Mutating a minibinder against a bacterial nucleotidyl transferase domain protein

The starting design is a helical minibinder of 74 residues, modelled against a bacterial polymerase nucleotidyl transferase domain-containing protein. Its first, third and fourth helices gather around one helix of the target.

Target sequence: MNIKTVKEYEYYRKNWRDYSNRLKSEVLKVLPDAEVYVFGSVVRGNTHPTSDIDVLIVSREFKNIKKRIETHAQLRLLFLDIPFEFHLITPEKLPFYKKMAKGAIVRV

Starting design: SLDRLIDALFRAARALILDEDEGEGDEEDAPRSRGRSPRARRELNEAQRAIAEQVRREGISREELKRRVQAALQ

Predicted complex (target, then binder):
């Protein structure tokens, strides 16, 4: 990883809310029922320089495994240089993630 | 080629998602725990980096990349 890329990752982490809003906009184009959350270290404010932005995308359509695979790859390619870590779940799993996050979770 | 790298990304995403589904319904093991394939995660990251490098080297625009992503979805 070159020096320029590391500096860009630090910028993305500091501005995670703006990039999360852009992610939500793209997600809603293909999944109108979706909800997007950010959780973990960026929400707490205790990130490392290599920390990813943990994003949770919630949709009933993710019961369809093919749809989940395609969405994951599509979003990765659309946000190629942004350090998102995607979690694609159905609504039934959302309470587990909220419990695990212990309050460090924000709806986008 | 870029198309081959995109195919590799889709294959790695499939492997990762299938590992998560195999853990679904097991509360103690949460879908992301021991059954997870570190190989699929590594391959996903490697494909992502290779795509980014080729996009930069060839000067592929973001619009062209979006078109290829849409075409790969059928």
């Amino acid at each position: 990883m070159n020096i320029k890329t590391v500096k860009e990752y630090e910028y993305y982490r500091k501005n995670w809310r703006d990039y999360s809003n852009r992610l939500k906009s793209e997600v809603l184009k293909v999944l109108p029922d979706a909800e997007v959350y950010v959780f973990g270290s960026v929400v707490r404010g205790n990130t490392h320089p290599t920390s990813d932005i943990d994003v949770l995308i919630v949709s009933r359509e993710f019961k369809n495994i093919k749809k989940r695979i395609e969405t994951h790859a599509q979003l990765r390619l659309l946000f190629l240089d942004i350090p998102f870590e995607f979690h694609l779940i159905t609504p039934e799993k959302l309470p587990f993630y909220k419990k695990m996050a212990k309050g460090a979770i924000v709806r986008v | 080629s870029l198309d081959r790298l995109i195919d590799a990304l889709f294959r790695a995403a499939r492997a990762l998602i299938l590992d998560e589904d195999e853990g679904e319904g097991d509360e103690e093991d949460a879908p992301r725990s021991r059954g997870r394939s570190p190989r699929a995660r590594r391959e996903l990251n490697e494909a992502q980096r290779a795509i980014a490098e080729q996009v930069r080297r060839e000067g592929i625009s973001r619009e062209e990349l979006k078109r290829r992503v849409q075409a790969a979805l059928q």

On binder helix 1, L9, F10, R14, I17 and L18 lie along the target from I65 to L77, and D21 forms a salt bridge with target R68. Helix 3 rests against target H72, R76, L77 and L80, while helix 4 meets target E70, Q74, L77 and L78. All structures and outcomes here are computed, not measured: a model's rating of the predicted interface stands in for each mutation's effect. Each mutant is made from the best design so far, the incumbent, and compared with it.

1. What do A13Q, I17L and D21N do together on binder helix 1? Computed binding goes down. Q13 reaches target H72 and A73 and hydrogen-bonds to R76, but binder positions 17, 18 and 21 all lose touch with target I65. Neutral N21 also makes only a hydrogen bond to target R68, where aspartate makes a salt bridge. These losses may outweigh the gains, though the mutations cannot be judged separately.

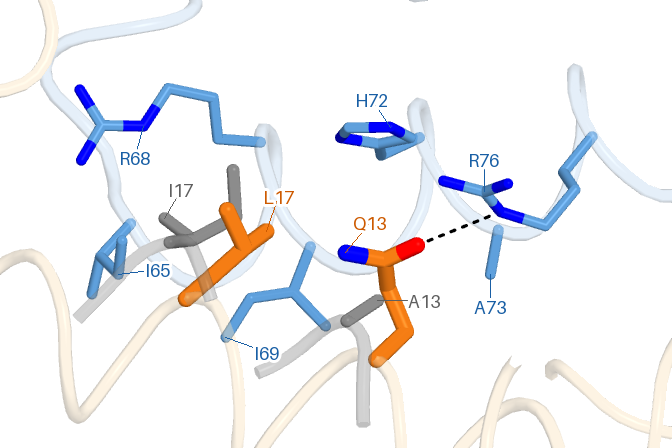
I17L and A13Q near target I65, R68, I69, H72 and R76, with old side chains gray, new ones orange and target residues blue. Dashes in these pictures mark polar contacts in a single prediction; only those that persist from model to model count as bonds in the text.

2. How does I17V fare alone? It scores far below the incumbent. Binder I17 lies against target I65, R68 and I69, and with valine the binder cannot be placed reliably. Valine keeps the branching but is one carbon shorter, which suggests that this patch depends on isoleucine's reach and shape.

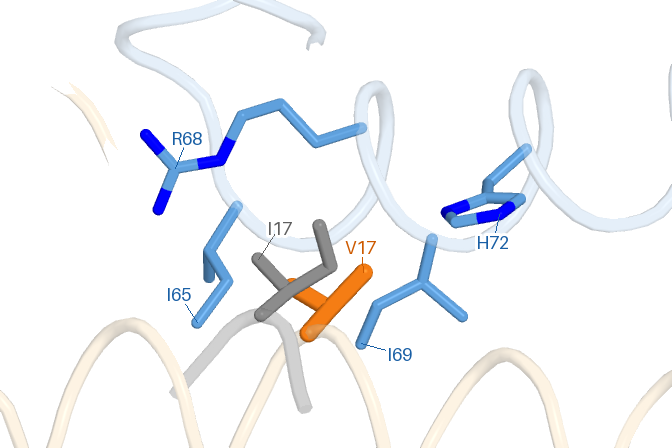
I17V beside target I65, R68, I69 and H72.

3. What follows from combining I6V, I17L and E24D? Computed binding goes down sharply, and the pose becomes uncertain. In the incumbent, binder I6 grazes target L77, I17 covers the patch around target I69, and E24 rests on target K93. Each mutation preserves chemical character while changing length or branching, so several small misfits along helix 1 may add up.

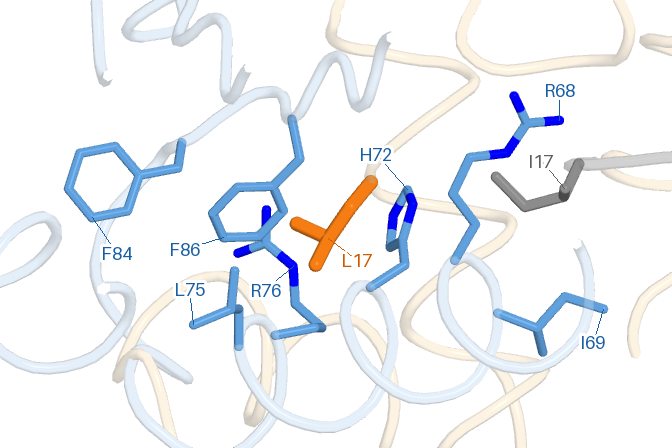
I17L overlaid on the earlier pose, with target R68, I69, H72 and R76.

4. What is the effect of L16G? The mutant scores far below the incumbent and has no dependable pose. Binder L16 only brushes target H72, so direct contact explains little. Glycine favors a flexible backbone, and removing the leucine may weaken helix 1 or its packing within the binder.

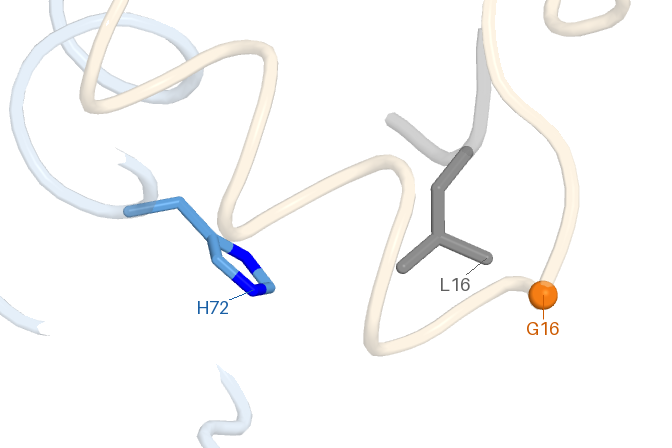
L16G near target H72.

5. What happens when I17E puts a charge on helix 1? Computed binding goes down steeply, leaving the binder's placement unresolved. Although target R68 could in principle pair with glutamate, binder I17 also covers the nonpolar target residues I65 and I69. A carboxylate is probably a poor substitute for close hydrophobic packing there.

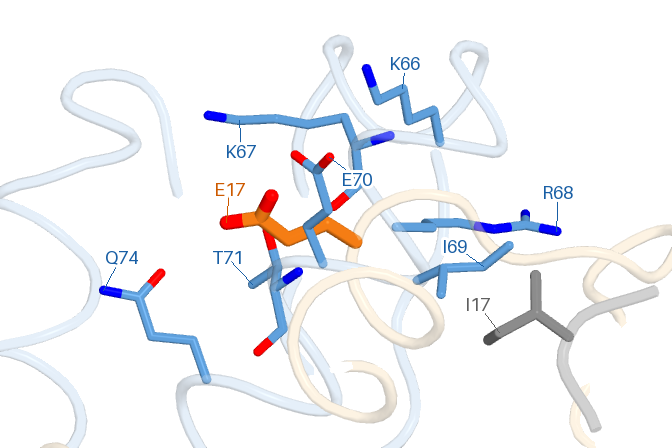
I17E overlaid on the earlier pose, with target K66, R68, I69 and E70.

6. Where does R62V, on helix 4, stand? It scores about level with the incumbent and is not carried forward. Binder R62 makes only glancing contact with target L78, and valine makes no lasting contact, so the interface seems to have little to lose here.

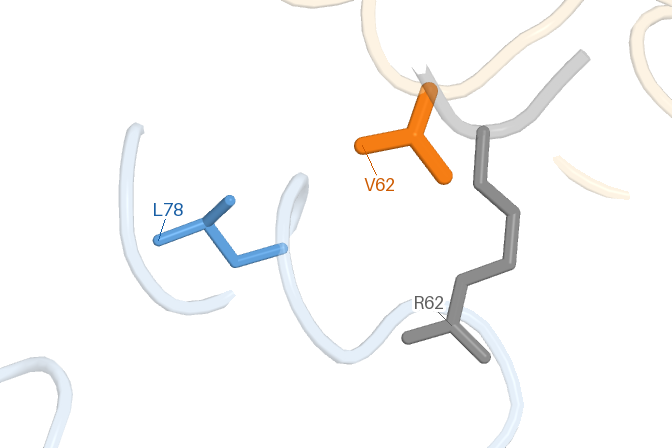
R62V near target L78.

7. How does the design respond to L9E, I17R and I51Q? Computed binding goes far down, and no reliable pose emerges. In the incumbent, binder L9 lies on target A73, R76 and L77, I17 on target I65, R68 and I69, and I51 on target L77 and L80. Charged or polar replacements plausibly suit this largely nonpolar surface badly, but their individual shares are unknown.

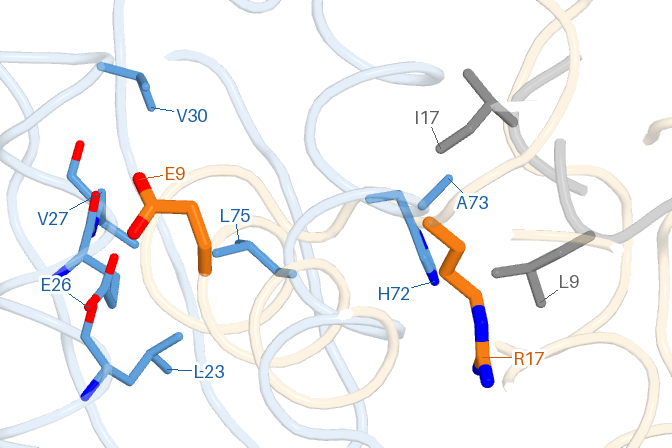
L9E and I17R overlaid on the earlier pose, with target residues including H72, A73 and L75.

8. What does R49I do on helix 3? It scores far below the incumbent, with no trustworthy placement on the target. Binder R49 has no persistent target contact to begin with, so the contacts do not explain this result.

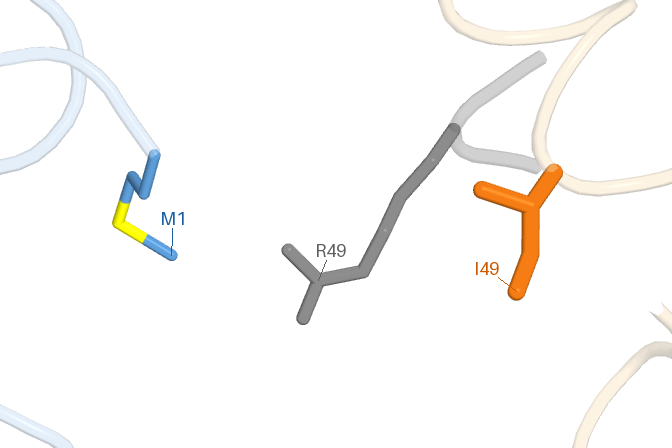
R49I overlaid on the earlier pose, with target M1.

9. What comes of L9I, A30S and A52V together? Computed binding goes down by a wide margin, and the pose is left in doubt. Binder A30 has no stable target contact in the incumbent, but L9 meets target A73, R76 and L77, and A52 meets target L80. Isoleucine and valine branch close to the backbone, which could crowd those contacts or strain the helices. No single mutation can be blamed.

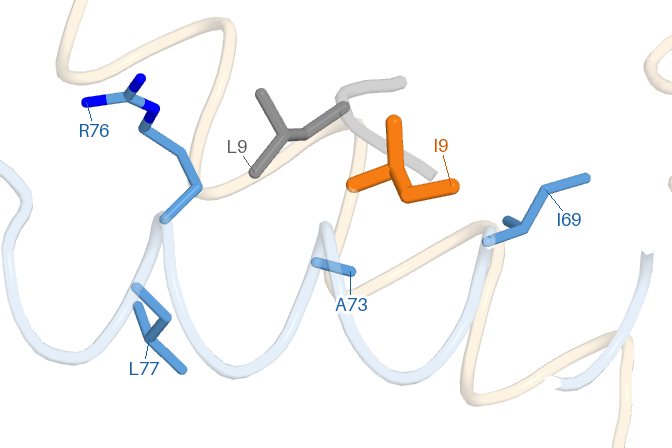
L9I among target I69, A73, R76 and L77.

10. How does P31F, on helix 2, compare? It scores above the incumbent and takes its place. Proline makes no lasting target contact, whereas F31 settles against target F39, Y97, M100 and A101. Binder E27 also gains contact with target F96, and the backbone of A30 hydrogen-bonds to target Y97, although binder L18 leaves target I65. The ring appears to recruit an additional hydrophobic patch, and removing proline may also help helix 2 form.

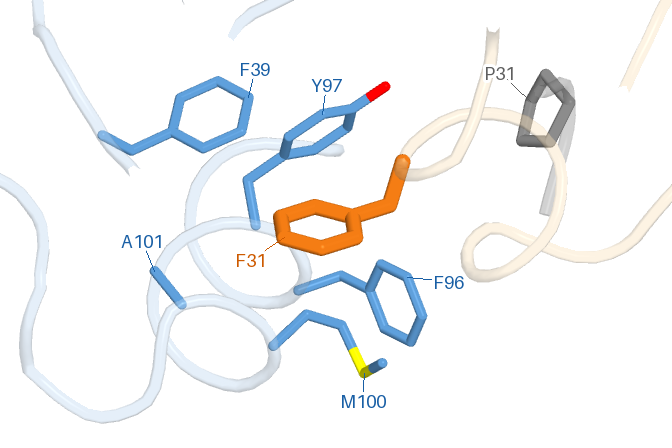
P31F with target F39, F96, Y97, M100 and A101, the old binder overlaid on the new pose.

11. What do I6V, E20V and E27Y do in the P31F background? Computed binding goes down sharply. V6 still touches target L77, Y27 keeps the glutamate's contacts with target K93 and F96, and position 20 has no steady partner before or after. Binder L18 even regains target I65. The contacts leave the drop unexplained, though removing negative charge near target lysines is one possibility.

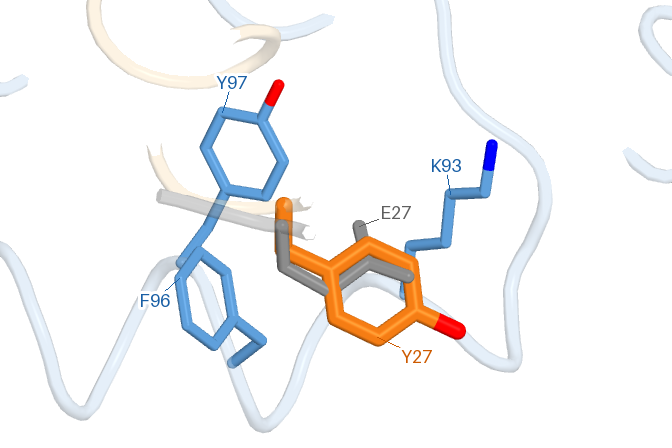
E27Y beside target K93, F96 and Y97.

12. What is the result of I51M on helix 3? The mutant scores far below the incumbent. Methionine touches target L77 and L80 just as isoleucine does, but contacts shift elsewhere. Among the changes, binder R34 gains target H87, while D21, A30 and L44 lose their contacts with target I65, Y97 and R76, respectively. The more rigid, branched isoleucine may seat the helices better than flexible methionine.

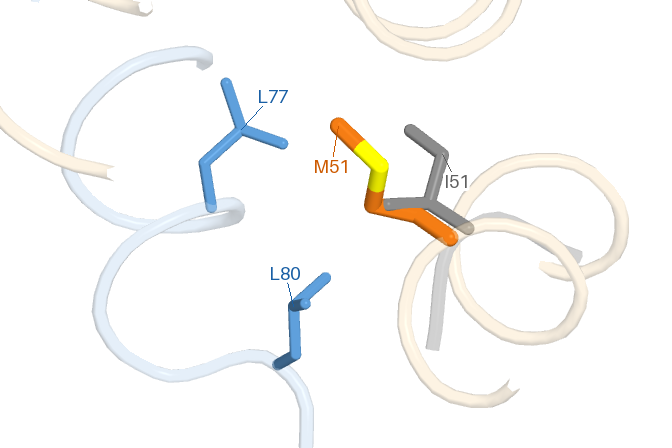
I51M beside target L77 and L80.

13. How does E53I, on the same helix, turn out? Computed binding goes down. Neither side chain holds a target contact, yet binder L44 loses its packing against target R76, and N45 its hydrogen bond to that arginine. Binder L18 returns to target I65. The cost may be indirect, through a change in how helix 3 sits.

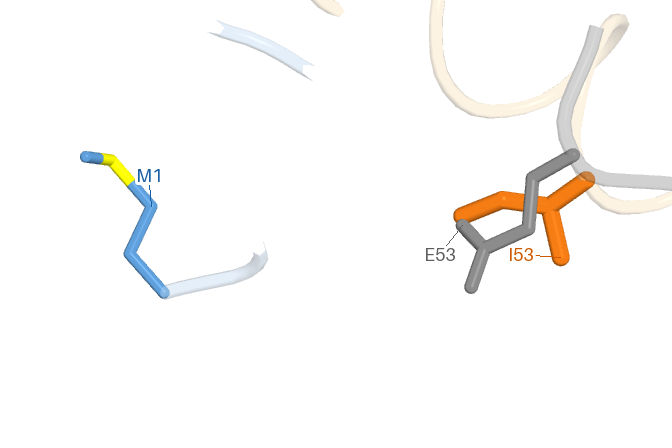
E53I shown with target M1.

14. Where does a mutant with A30E, E53P and L65I land? It scores below the incumbent. E30 keeps the backbone hydrogen bond to target Y97 and adds a salt bridge with target K93, while binder position 65 still only skims target L77. However, binder A52 loses target L80, and R62 loses a hydrogen bond to the backbone of target L78. P53 makes no steady target contact but could distort helix 3, a cause this combination cannot establish.

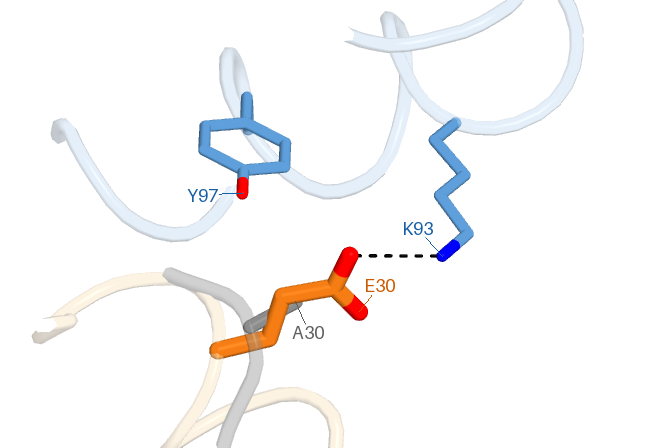
A30E beside target K93 and Y97.

15. What happens with R41N, N45W and L73Y? Computed binding goes far down. Binder position 41 loses its light contact with target E85, and W45 gives up the hydrogen bond to target R76 without finding a new partner. Binder L44 also leaves that arginine, and Y73 trades target Q74 for K66 while keeping E70. A looser helix 3 is a plausible cause, though the bulky tyrosine may contribute.

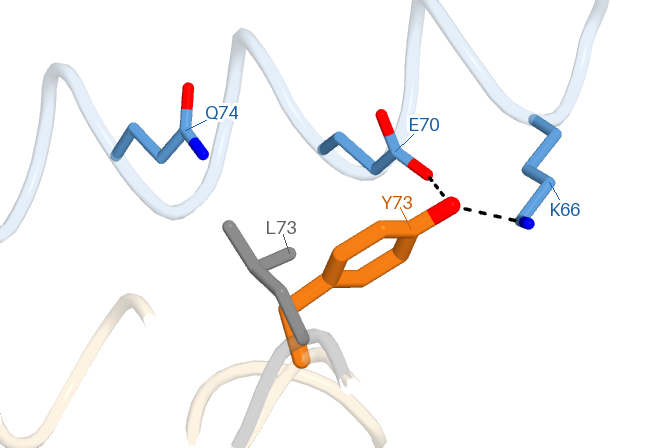
L73Y beside target K66, E70 and Q74.

16. What happens with F10L, N45R and L73V? Computed binding goes up, and this mutant becomes the incumbent. The pose shifts: binder position 10 moves from target A73 to I69, and V73 touches target K66 and E70 instead of E70 and Q74. R45 gives up the hydrogen bond to target R76 and only grazes target Y9. Binder A13 now meets target H72, and E20 hydrogen-bonds to target H87, while A30 and F31 release target Y97 and D21 leaves target I65. The smaller side chains at 10 and 73 may allow a better overall fit, but the credit belongs to the combination.

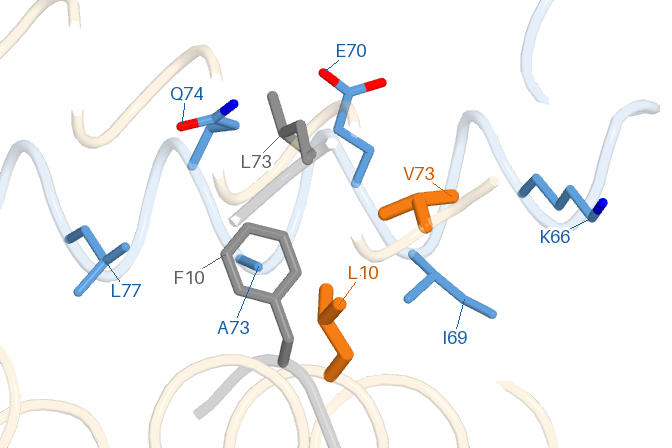
F10L and L73V among target K66, I69, E70, A73 and Q74.

17. What does V69S do on helix 4? It scores below the incumbent. Binder V69 rests against target Q74, whereas the smaller, polar serine only brushes Q74 and L77. Binder I17 and L18 gain target I65 and L9 gains target R76, but L10 loses target I69 and E20 loses target H87. Valine's nonpolar bulk may help hold the shifted pose.

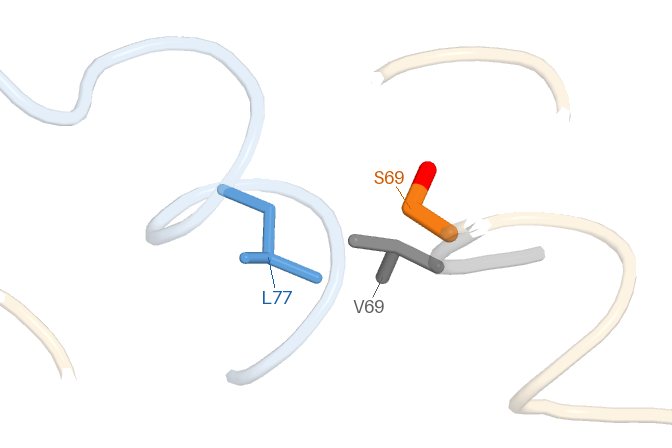
V69S near target L77, the old binder overlaid on the new pose.

The best design overall is mutant 16, which carries P31F together with F10L, N45R and L73V. It scores far above the starting design, and its interface is predicted with confidence.

Final design: SLDRLIDALLRAARALILDEDEGEGDEEDAFRSRGRSPRARRELREAQRAIAEQVRREGISREELKRRVQAAVQ

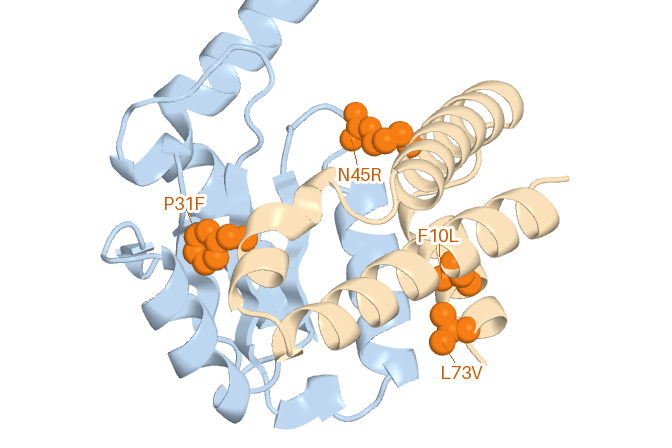
The final complex, with the target pale blue, the binder pale orange and side chains that differ from the start as orange spheres.

The predictions favor a binder that covers the target helix around I69, A73 and L77 with closely fitted nonpolar side chains. Single mutations support isoleucine at binder positions 17 and 51 and valine at 69, and L9 lies on the same surface. They also favor phenylalanine at 31, reaching the separate patch at target M100 and A101. Binder L10, R45 and V73 are favored as a set.

Around this core, the best model pairs binder D21 with target R68, E24 with K93, E27 with K99, R34 with D54, and R41 with E85. Binder E20 hydrogen-bonds to target H87 and Y97, and Q48 to the backbone of target R76 and L80. These contacts suggest complementary charges and hydrogen-bonding groups at the rim, although none of these binder residues is mutated alone.

The predictions disfavor shortening or charging binder I17, methionine at 51, serine at 69 and glycine at 16. They also disfavor isoleucine in place of R49 or E53 on helix 3, so a position with little target contact should not be assumed free to change.